The target is a conserved protein from Parvibaculaceae: MILPADLPYLRWVLLKLLASQGGGYWAADGSLARGLDAIGFGASMAQVRAGLFWLADVSAAEIKTAGENVSARLTQAGLDVVEGRQLVPGIKKPLHLDLEE

The starting minibinder is: SPKKSSKEIIEEAEKLAKKIADIAAKKYKKSGSNREYFSEKQRQLIFDAIDKFKKKNGEKYYGNGGFFFFYVLIYAFAFLRKRLQ

Predicted complex (target, then binder):
Amino acid sequence: MILPADLPYLRWVLLKLLASQGGGYWAADGSLARGLDAIGFGASMAQVRAGLFWLADVSAAEIKTAGENVSARLTQAGLDVVEGRQLVPGIKKPLHLDLEE
Amino acid sequence: SPKKSSKEIIEEAEKLAKKIADIAAKKYKKSGSNREYFSEKQRQLIFDAIDKFKKKNGEKYYGNGGFFFFYVLIYAFAFLRKRLQ
């Protein structure tokens, strides 16, 4: 479970996962949750879904629902955030993923 | 724990990611869909391979493993994309 103070980092990691898998495809919330777990950034399904809806509100991701499934796709705005061309309050790159020595 | 530089951690992650991507490419060919994205099977194979590695060797990386496995995942997708072109 992600602490409330760490939610901006969850949002960034979600965008990075979307970008790494190809920006033009849809990823299911369950697939994103699996990716977070694989890298040790465990979040509940509720947190993943809330993060995706939050990102959609700021146009960093697109959301579609099909029945019980929530899927997300990276937008150009989301790619700009991941690649550092845009700052969005509420999205923050984790420092331990920044390898400046 | 042994002290490793960020560069050494990235190099180890890259090596593991290449192995994972090679396995994924051999096991699952593209279905003829868009070459810009991965099938769910390809994603699950990568996730499963990382989980398998963590179960087998993960204690070595656990204390500072967050960015190790982050780079493994990101590099694995990048290498797999190249292998499927």
């Amino acid at each position: 479970m992600i602490l409330p103070a760490d939610l901006p980092y969850l949002r960034w990691v979600l965008l990075k996962l979307l970008a790494s898998q190809g920006g033009g495809y849809w990823a299911a919330d369950g697939s994103l949750a699996r990716g977070l777990d694989a890298i040790g950034f465990g979040a509940s399904m509720a947190q993943v879904r809330a993060g995706l809806f939050w990102l959609a509100d700021v146009s960093a991701a697109e959301i579609k629902t099909a029945g019980e499934n929530v899927s997300a796709r990276l937008t150009q705005a989301g790619l700009d955030v991941v690649e550092g061309r845009q700052l969005v309050p509420g999205i923050k790159k984790p420092l331990h993923l920044d390898l400046e020595e | 724990s042994p002290k490793k530089s960020s560069k050494e951690i990235i190099e180890e992650a890259e090596k593991l990611a290449k192995k994972i991507a090679d396995i994924a490419a051999k096991k699952y060919k593209k279905s003829g869909s868009n070459r810009e994205y991965f099938s769910e099977k390809q994603r699950q194979l990568i996730f499963d391979a990382i989980d398998k590695f963590k179960k087998k060797n993960g204690e070595k990386y656990y204390g500072n493993g967050g960015f190790f496995f982050f780079y493994v995942l990101i590099y694995a997708f990048a290498f797999l994309r190249k292998r499927l072109q």

All structures and binding effects here are model predictions, not experimental findings.

Trial 1. Is binding better after the binder swaps Ser39Asn, Lys54Arg, Gly66Pro and Ile74Asp, or not?

Prediction: Better, yes. In helix 3, Ile74 only rested against target Lys16; Asp74 forms a salt bridge with it and hydrogen-bonds to target Ser20. In helix 2, Arg54 keeps lysine's hydrogen bonds to the backbone of target Asp37 and Ala38, and adds packing against Ala38, Ile39 and Gly40. Asn39 and Pro66 make no lasting contact, and the pose shifts. No swap can be credited alone; all four carry forward.

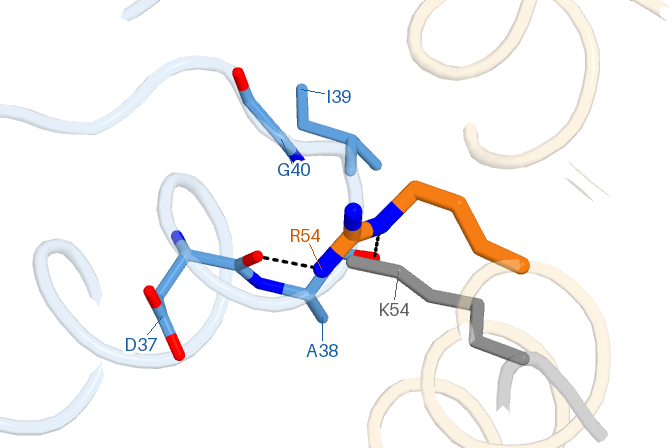
Lys54Arg near target Asp37, Ala38, Ile39 and Gly40, with the old side chain gray, the new orange and target residues blue. Throughout, dashed lines are the polar contacts of just the one model drawn; a bond that most other predictions lack is treated as absent in the text.

Trial 2. How does binding shift, if at all, with Ile10Lys?

Prediction: It shifts downward from the best design so far. Lys10 reaches from helix 1 to form a salt bridge with target Glu100, while binder Phe67 loses target Tyr9. Possibly isoleucine better supports the binder's fold.

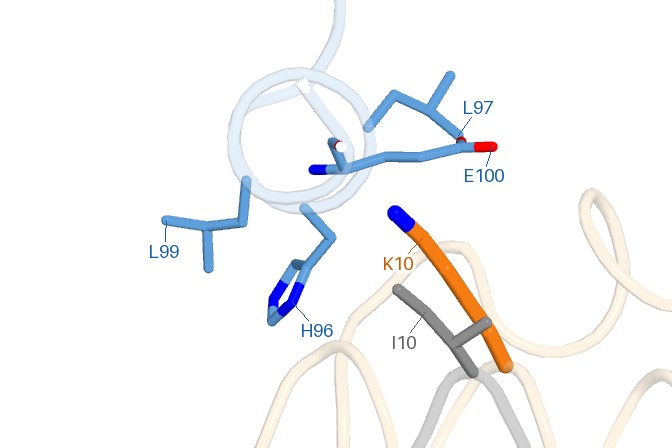
Ile10Lys near target His96, Leu97, Leu99 and Glu100.

Trial 3. Is combining Arg54Leu, Phe68Leu, Phe69Trp and Asp74Ala deleterious to binding?

Prediction: Yes, severely. No reliable pose emerges. Leucine cannot supply Arg54's hydrogen bonds, nor alanine Asp74's salt bridge, which are plausible but unseparated causes.

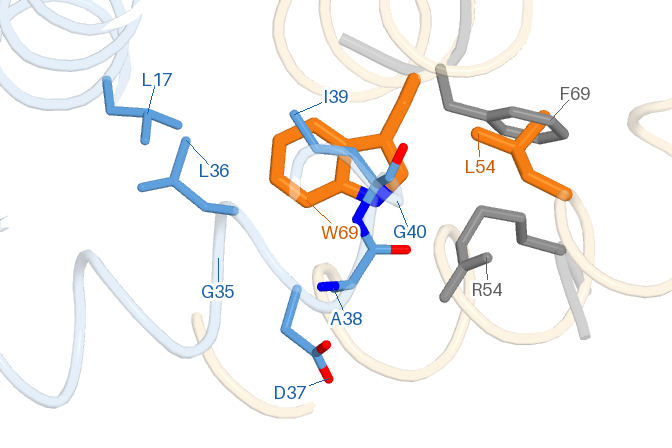
Arg54Leu and Phe69Trp laid onto the earlier pose, near target Leu17 and Gly35 through Gly40.

Trial 4. Is binding better after Asp51Ile, or not?

Prediction: Not. It's worse. Ile51, in helix 2, still packs against target Ala38 and removes a negative charge beside target Asp37. However, binder Arg54 stops packing against target Ile39 and Gly40. Aspartate may help position that arginine.

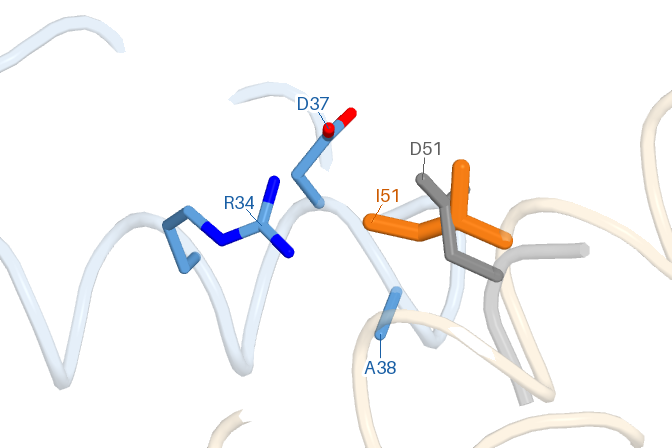
Asp51Ile near target Arg34, Asp37 and Ala38.

Trial 5. How does binding shift with Glu40Phe, Asp51Thr, Phe70Tyr and Leu73Met?

Prediction: It shifts downward. In helix 3, Tyr70 keeps phenylalanine's contacts, adding a hydrogen bond to target Trp12 and packing against target Pro94. Met73 touches target Leu17 and Ile39, as leucine did. Phe40 and Thr51 only graze the target, and binder Arg54 again loses target Ile39. The cause is not isolated.

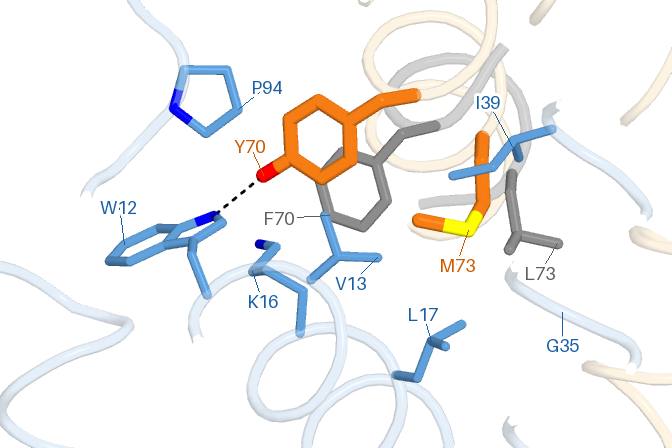
Phe70Tyr and Leu73Met near target Trp12, Val13, Lys16, Leu17, Ile39 and Pro94.

Trial 6. Is Asn64Pro deleterious to binding?

Prediction: Yes, strongly. Asn64, at the end of helix 2, only brushed target Leu99, so lost contact explains little. Proline lacks a backbone amide hydrogen and may distort the turn toward helix 3.

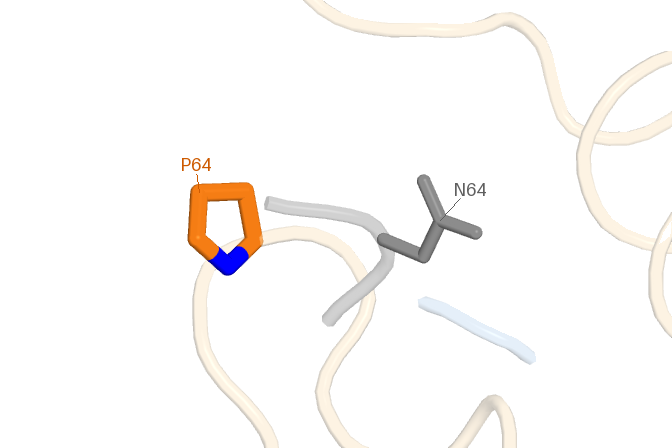
Asn64Pro, with the old binder laid onto the new pose and no target residue close enough to draw.

Trial 7. Is binding better after Tyr37Arg, Gly65Phe, Pro66Ile and Asp74Asn, or not?

Prediction: Not. It's far worse. Neutral Asn74 loses the salt bridge to target Lys16 and the hydrogen bond to target Ser20, while Arg37 gives up most of tyrosine's contact with target Tyr25. In the loop, Ile66 gains target Gly40 and Phe41, but Phe65 finds no steady partner. The pose shifts. The lost charge is one suspect among several.

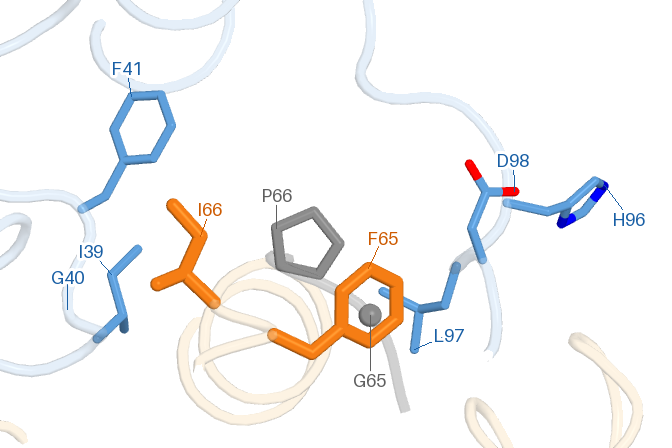
Pro66Ile and Gly65Phe near target Ile39, Gly40, Phe41, His96, Leu97 and Asp98.

Trial 8. How does binding shift, if at all, with Phe68Tyr?

Prediction: It hardly shifts, and the swap is dropped. Phe68, in helix 3, merely skimmed target Leu99, and tyrosine makes no lasting contact. Binder Tyr71 gains hydrogen bonds to the backbone of target Leu95 and His96, without evident benefit.

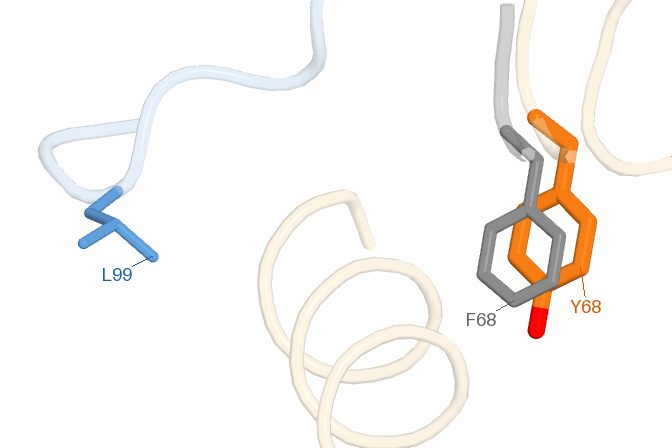
Phe68Tyr near target Leu99.

Trial 9. Is combining Asp51Glu, Pro66Thr, Phe70Trp and Leu73Ile deleterious to binding?

Prediction: Yes, deleterious. The longer Glu51 forms a salt bridge with target Arg34, and Thr66 brushes target His96 and Leu97. Trp70 trades target Trp12 for Leu17 and Leu97, Ile73 loses target Leu17, and binder Phe67 loses target Tyr9. The reshuffled hydrophobic packing may outweigh the new charge pair.

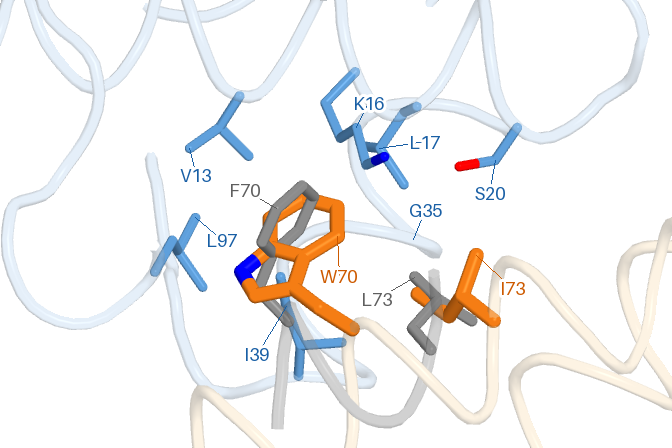
Phe70Trp and Leu73Ile near target Val13, Lys16, Leu17, Ile39 and Leu97.

Trial 10. Is binding better after Ile50Met and Tyr71Met, or not?

Prediction: Not. It's worse. Met50, in helix 2, grazes target Ala38 and Ile39, and Met71, in helix 3, rests on target Leu99, just as their predecessors did. These contacts leave the decline unexplained.

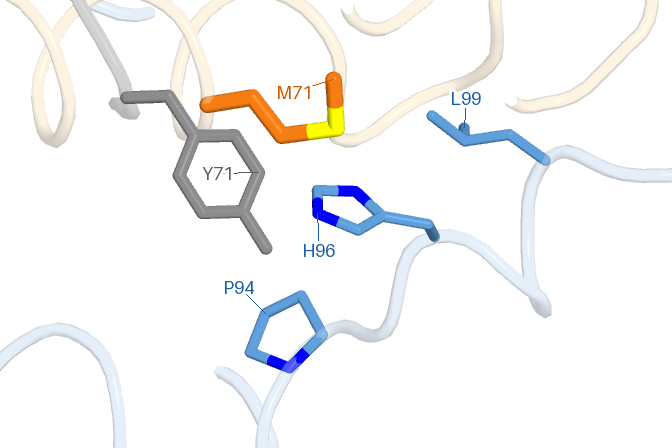
Tyr71Met near target Pro94, His96 and Leu99.

Trial 11. How does binding shift with Arg54His?

Prediction: It shifts downward. Histidine loses the hydrogen bonds to the backbone of target Asp37 and Ala38 and keeps only faint contact nearby. Exposed carbonyls at this target helix's end probably suit a long, positively charged donor.

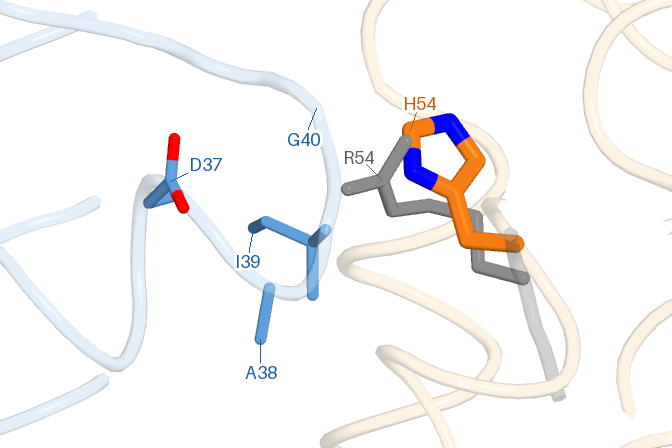
Arg54His near target Asp37, Ala38, Ile39 and Gly40.

Trial 12. Is combining Asn64Tyr and Phe69Trp deleterious to binding?

Prediction: No; it is advantageous, and both carry forward. Trp69, in helix 3, lies against target Ile39 as phenylalanine did, perhaps covering it more fully. Tyr64 makes no steady contact, and binder Arg54 loses target Gly40. Either swap could be responsible, but Trp69 alone now seems an unlikely cause of trial 3's collapse.

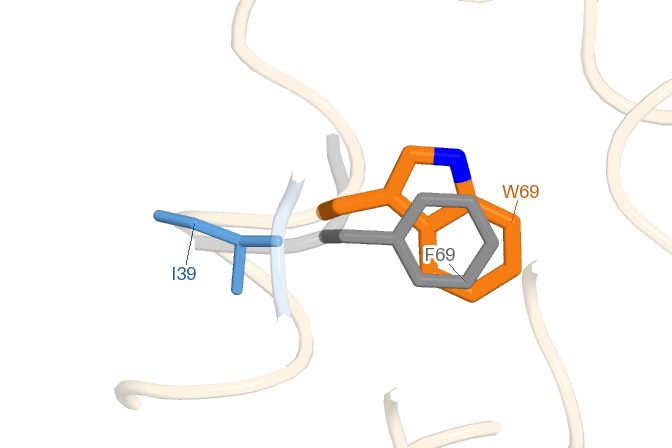
Phe69Trp near target Ile39.

Trial 13. Is binding better after Lys3Ile, or not?

Prediction: Not better; essentially unchanged, so lysine stays. From the binder's opening loop, it barely reached target Glu100 and Glu101. Isoleucine gives up that contact, which apparently mattered little.

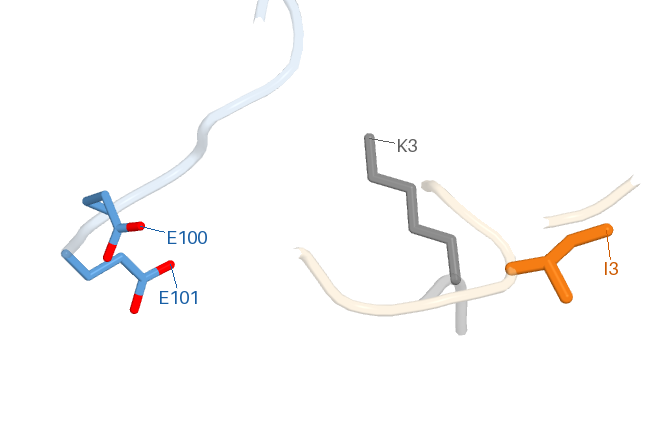
Lys3Ile near target Glu100 and Glu101.

Trial 14. How does binding shift with Leu73Phe?

Prediction: It shifts sharply downward. Phe73 leaves target Ile39 for Leu17 and Ser20. Target Arg34 loses both its packing with binder Phe47 and its salt bridge with binder Asp48. The ring may be too bulky, disturbing how helix 2 sits.

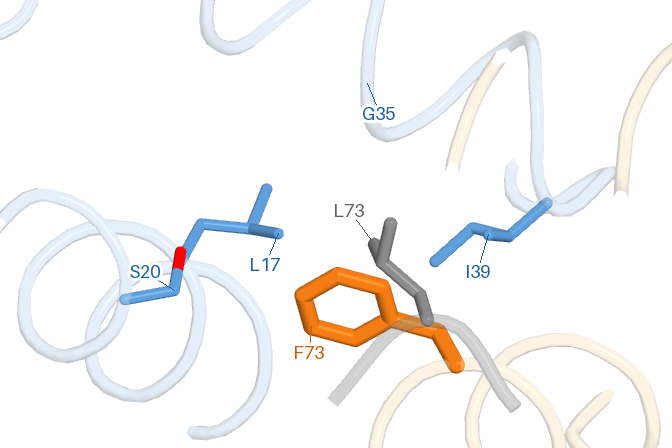
Leu73Phe near target Leu17, Ser20, Gly35 and Ile39.

Trial 15. Is Asn39Ile deleterious to binding?

Prediction: No; it is advantageous, and carries forward. Asn39, in helix 2, only grazed target Gln21, whereas isoleucine packs against Gln21 and Tyr25, probably a good nonpolar match for the ring. Binder Arg35 also gains target Tyr25, and binder Gln42 hydrogen-bonds to target Gln21, though binder Arg81 loses its bond to target Ser20's backbone.

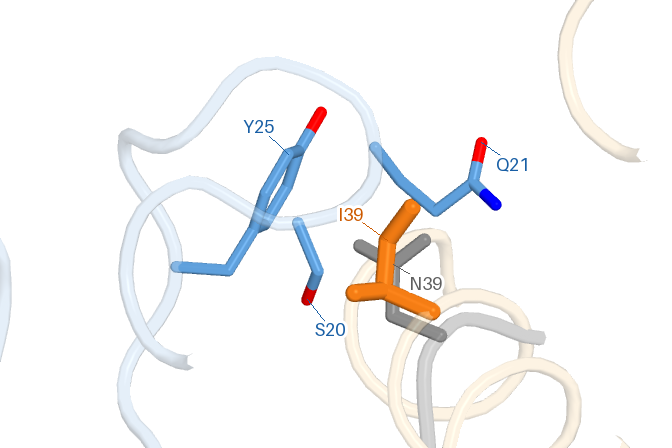
Asn39Ile near target Ser20, Gln21 and Tyr25.

Trial 16. Is binding better after Arg43Ala, or not?

Prediction: Not. It's far worse. Arg43, in helix 2, hydrogen-bonded to target Ser20 and packed against Ala27; alanine touches only Gln21. The pose shifts, and binder Arg35, Glu40 and Gln42 lose contacts with target Tyr25, Ser31 and Gln21, respectively. Arginine likely anchors this stretch.

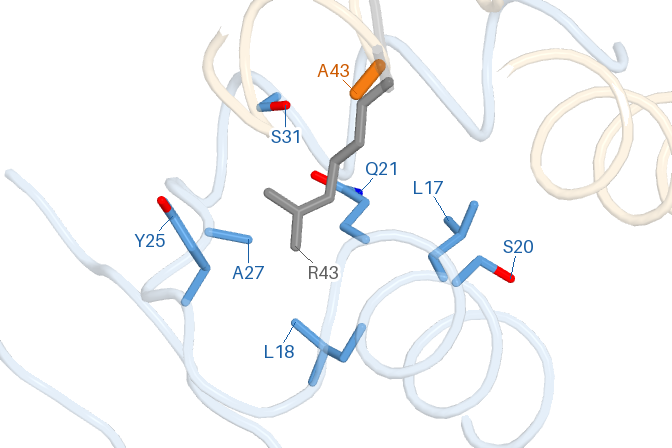
Arg43Ala near target Leu17, Leu18, Ser20, Gln21, Tyr25, Ala27 and Ser31.

The best design overall comes from trial 15 and carries Ser39Ile, Lys54Arg, Asn64Tyr, Gly66Pro, Phe69Trp and Ile74Asp. It is predicted to bind far better than the start, with a confidently modelled interface: SPKKSSKEIIEEAEKLAKKIADIAAKKYKKSGSNREYFIEKQRQLIFDAIDKFRKKNGEKYYGYGPFFWFYVLDYAFAFLRKRLQ

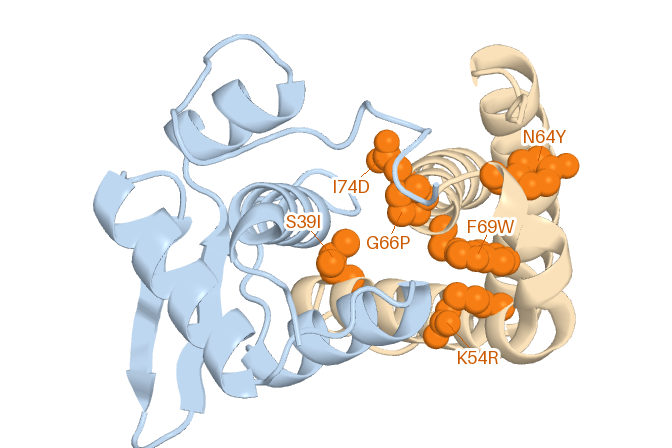
The final complex, with the target pale blue, the binder pale orange and side chains differing from the start as orange spheres.

The predictions favor a hydrophobic center flanked by polar anchors. Binder Phe47, Trp69, Phe70 and Leu73 together cover target Val13, Leu17, Gly35 and Ile39. Binder Phe67 rests against target Tyr9 and Phe41, and nonpolar binder Ile39 against target Tyr25. Long, positively charged donors suit binder positions 43 and 54, facing target Ser20 and the backbone of Asp37 and Ala38. Aspartate appears to suit binder position 74, opposite target Lys16, although it was never changed alone.

The predictions disfavor shortening either anchoring arginine, phenylalanine at binder position 73, proline at 64, lysine at 10, and replacing Asp51 despite the like charge nearby. An added salt bridge or hydrogen bond does not by itself ensure better predicted binding.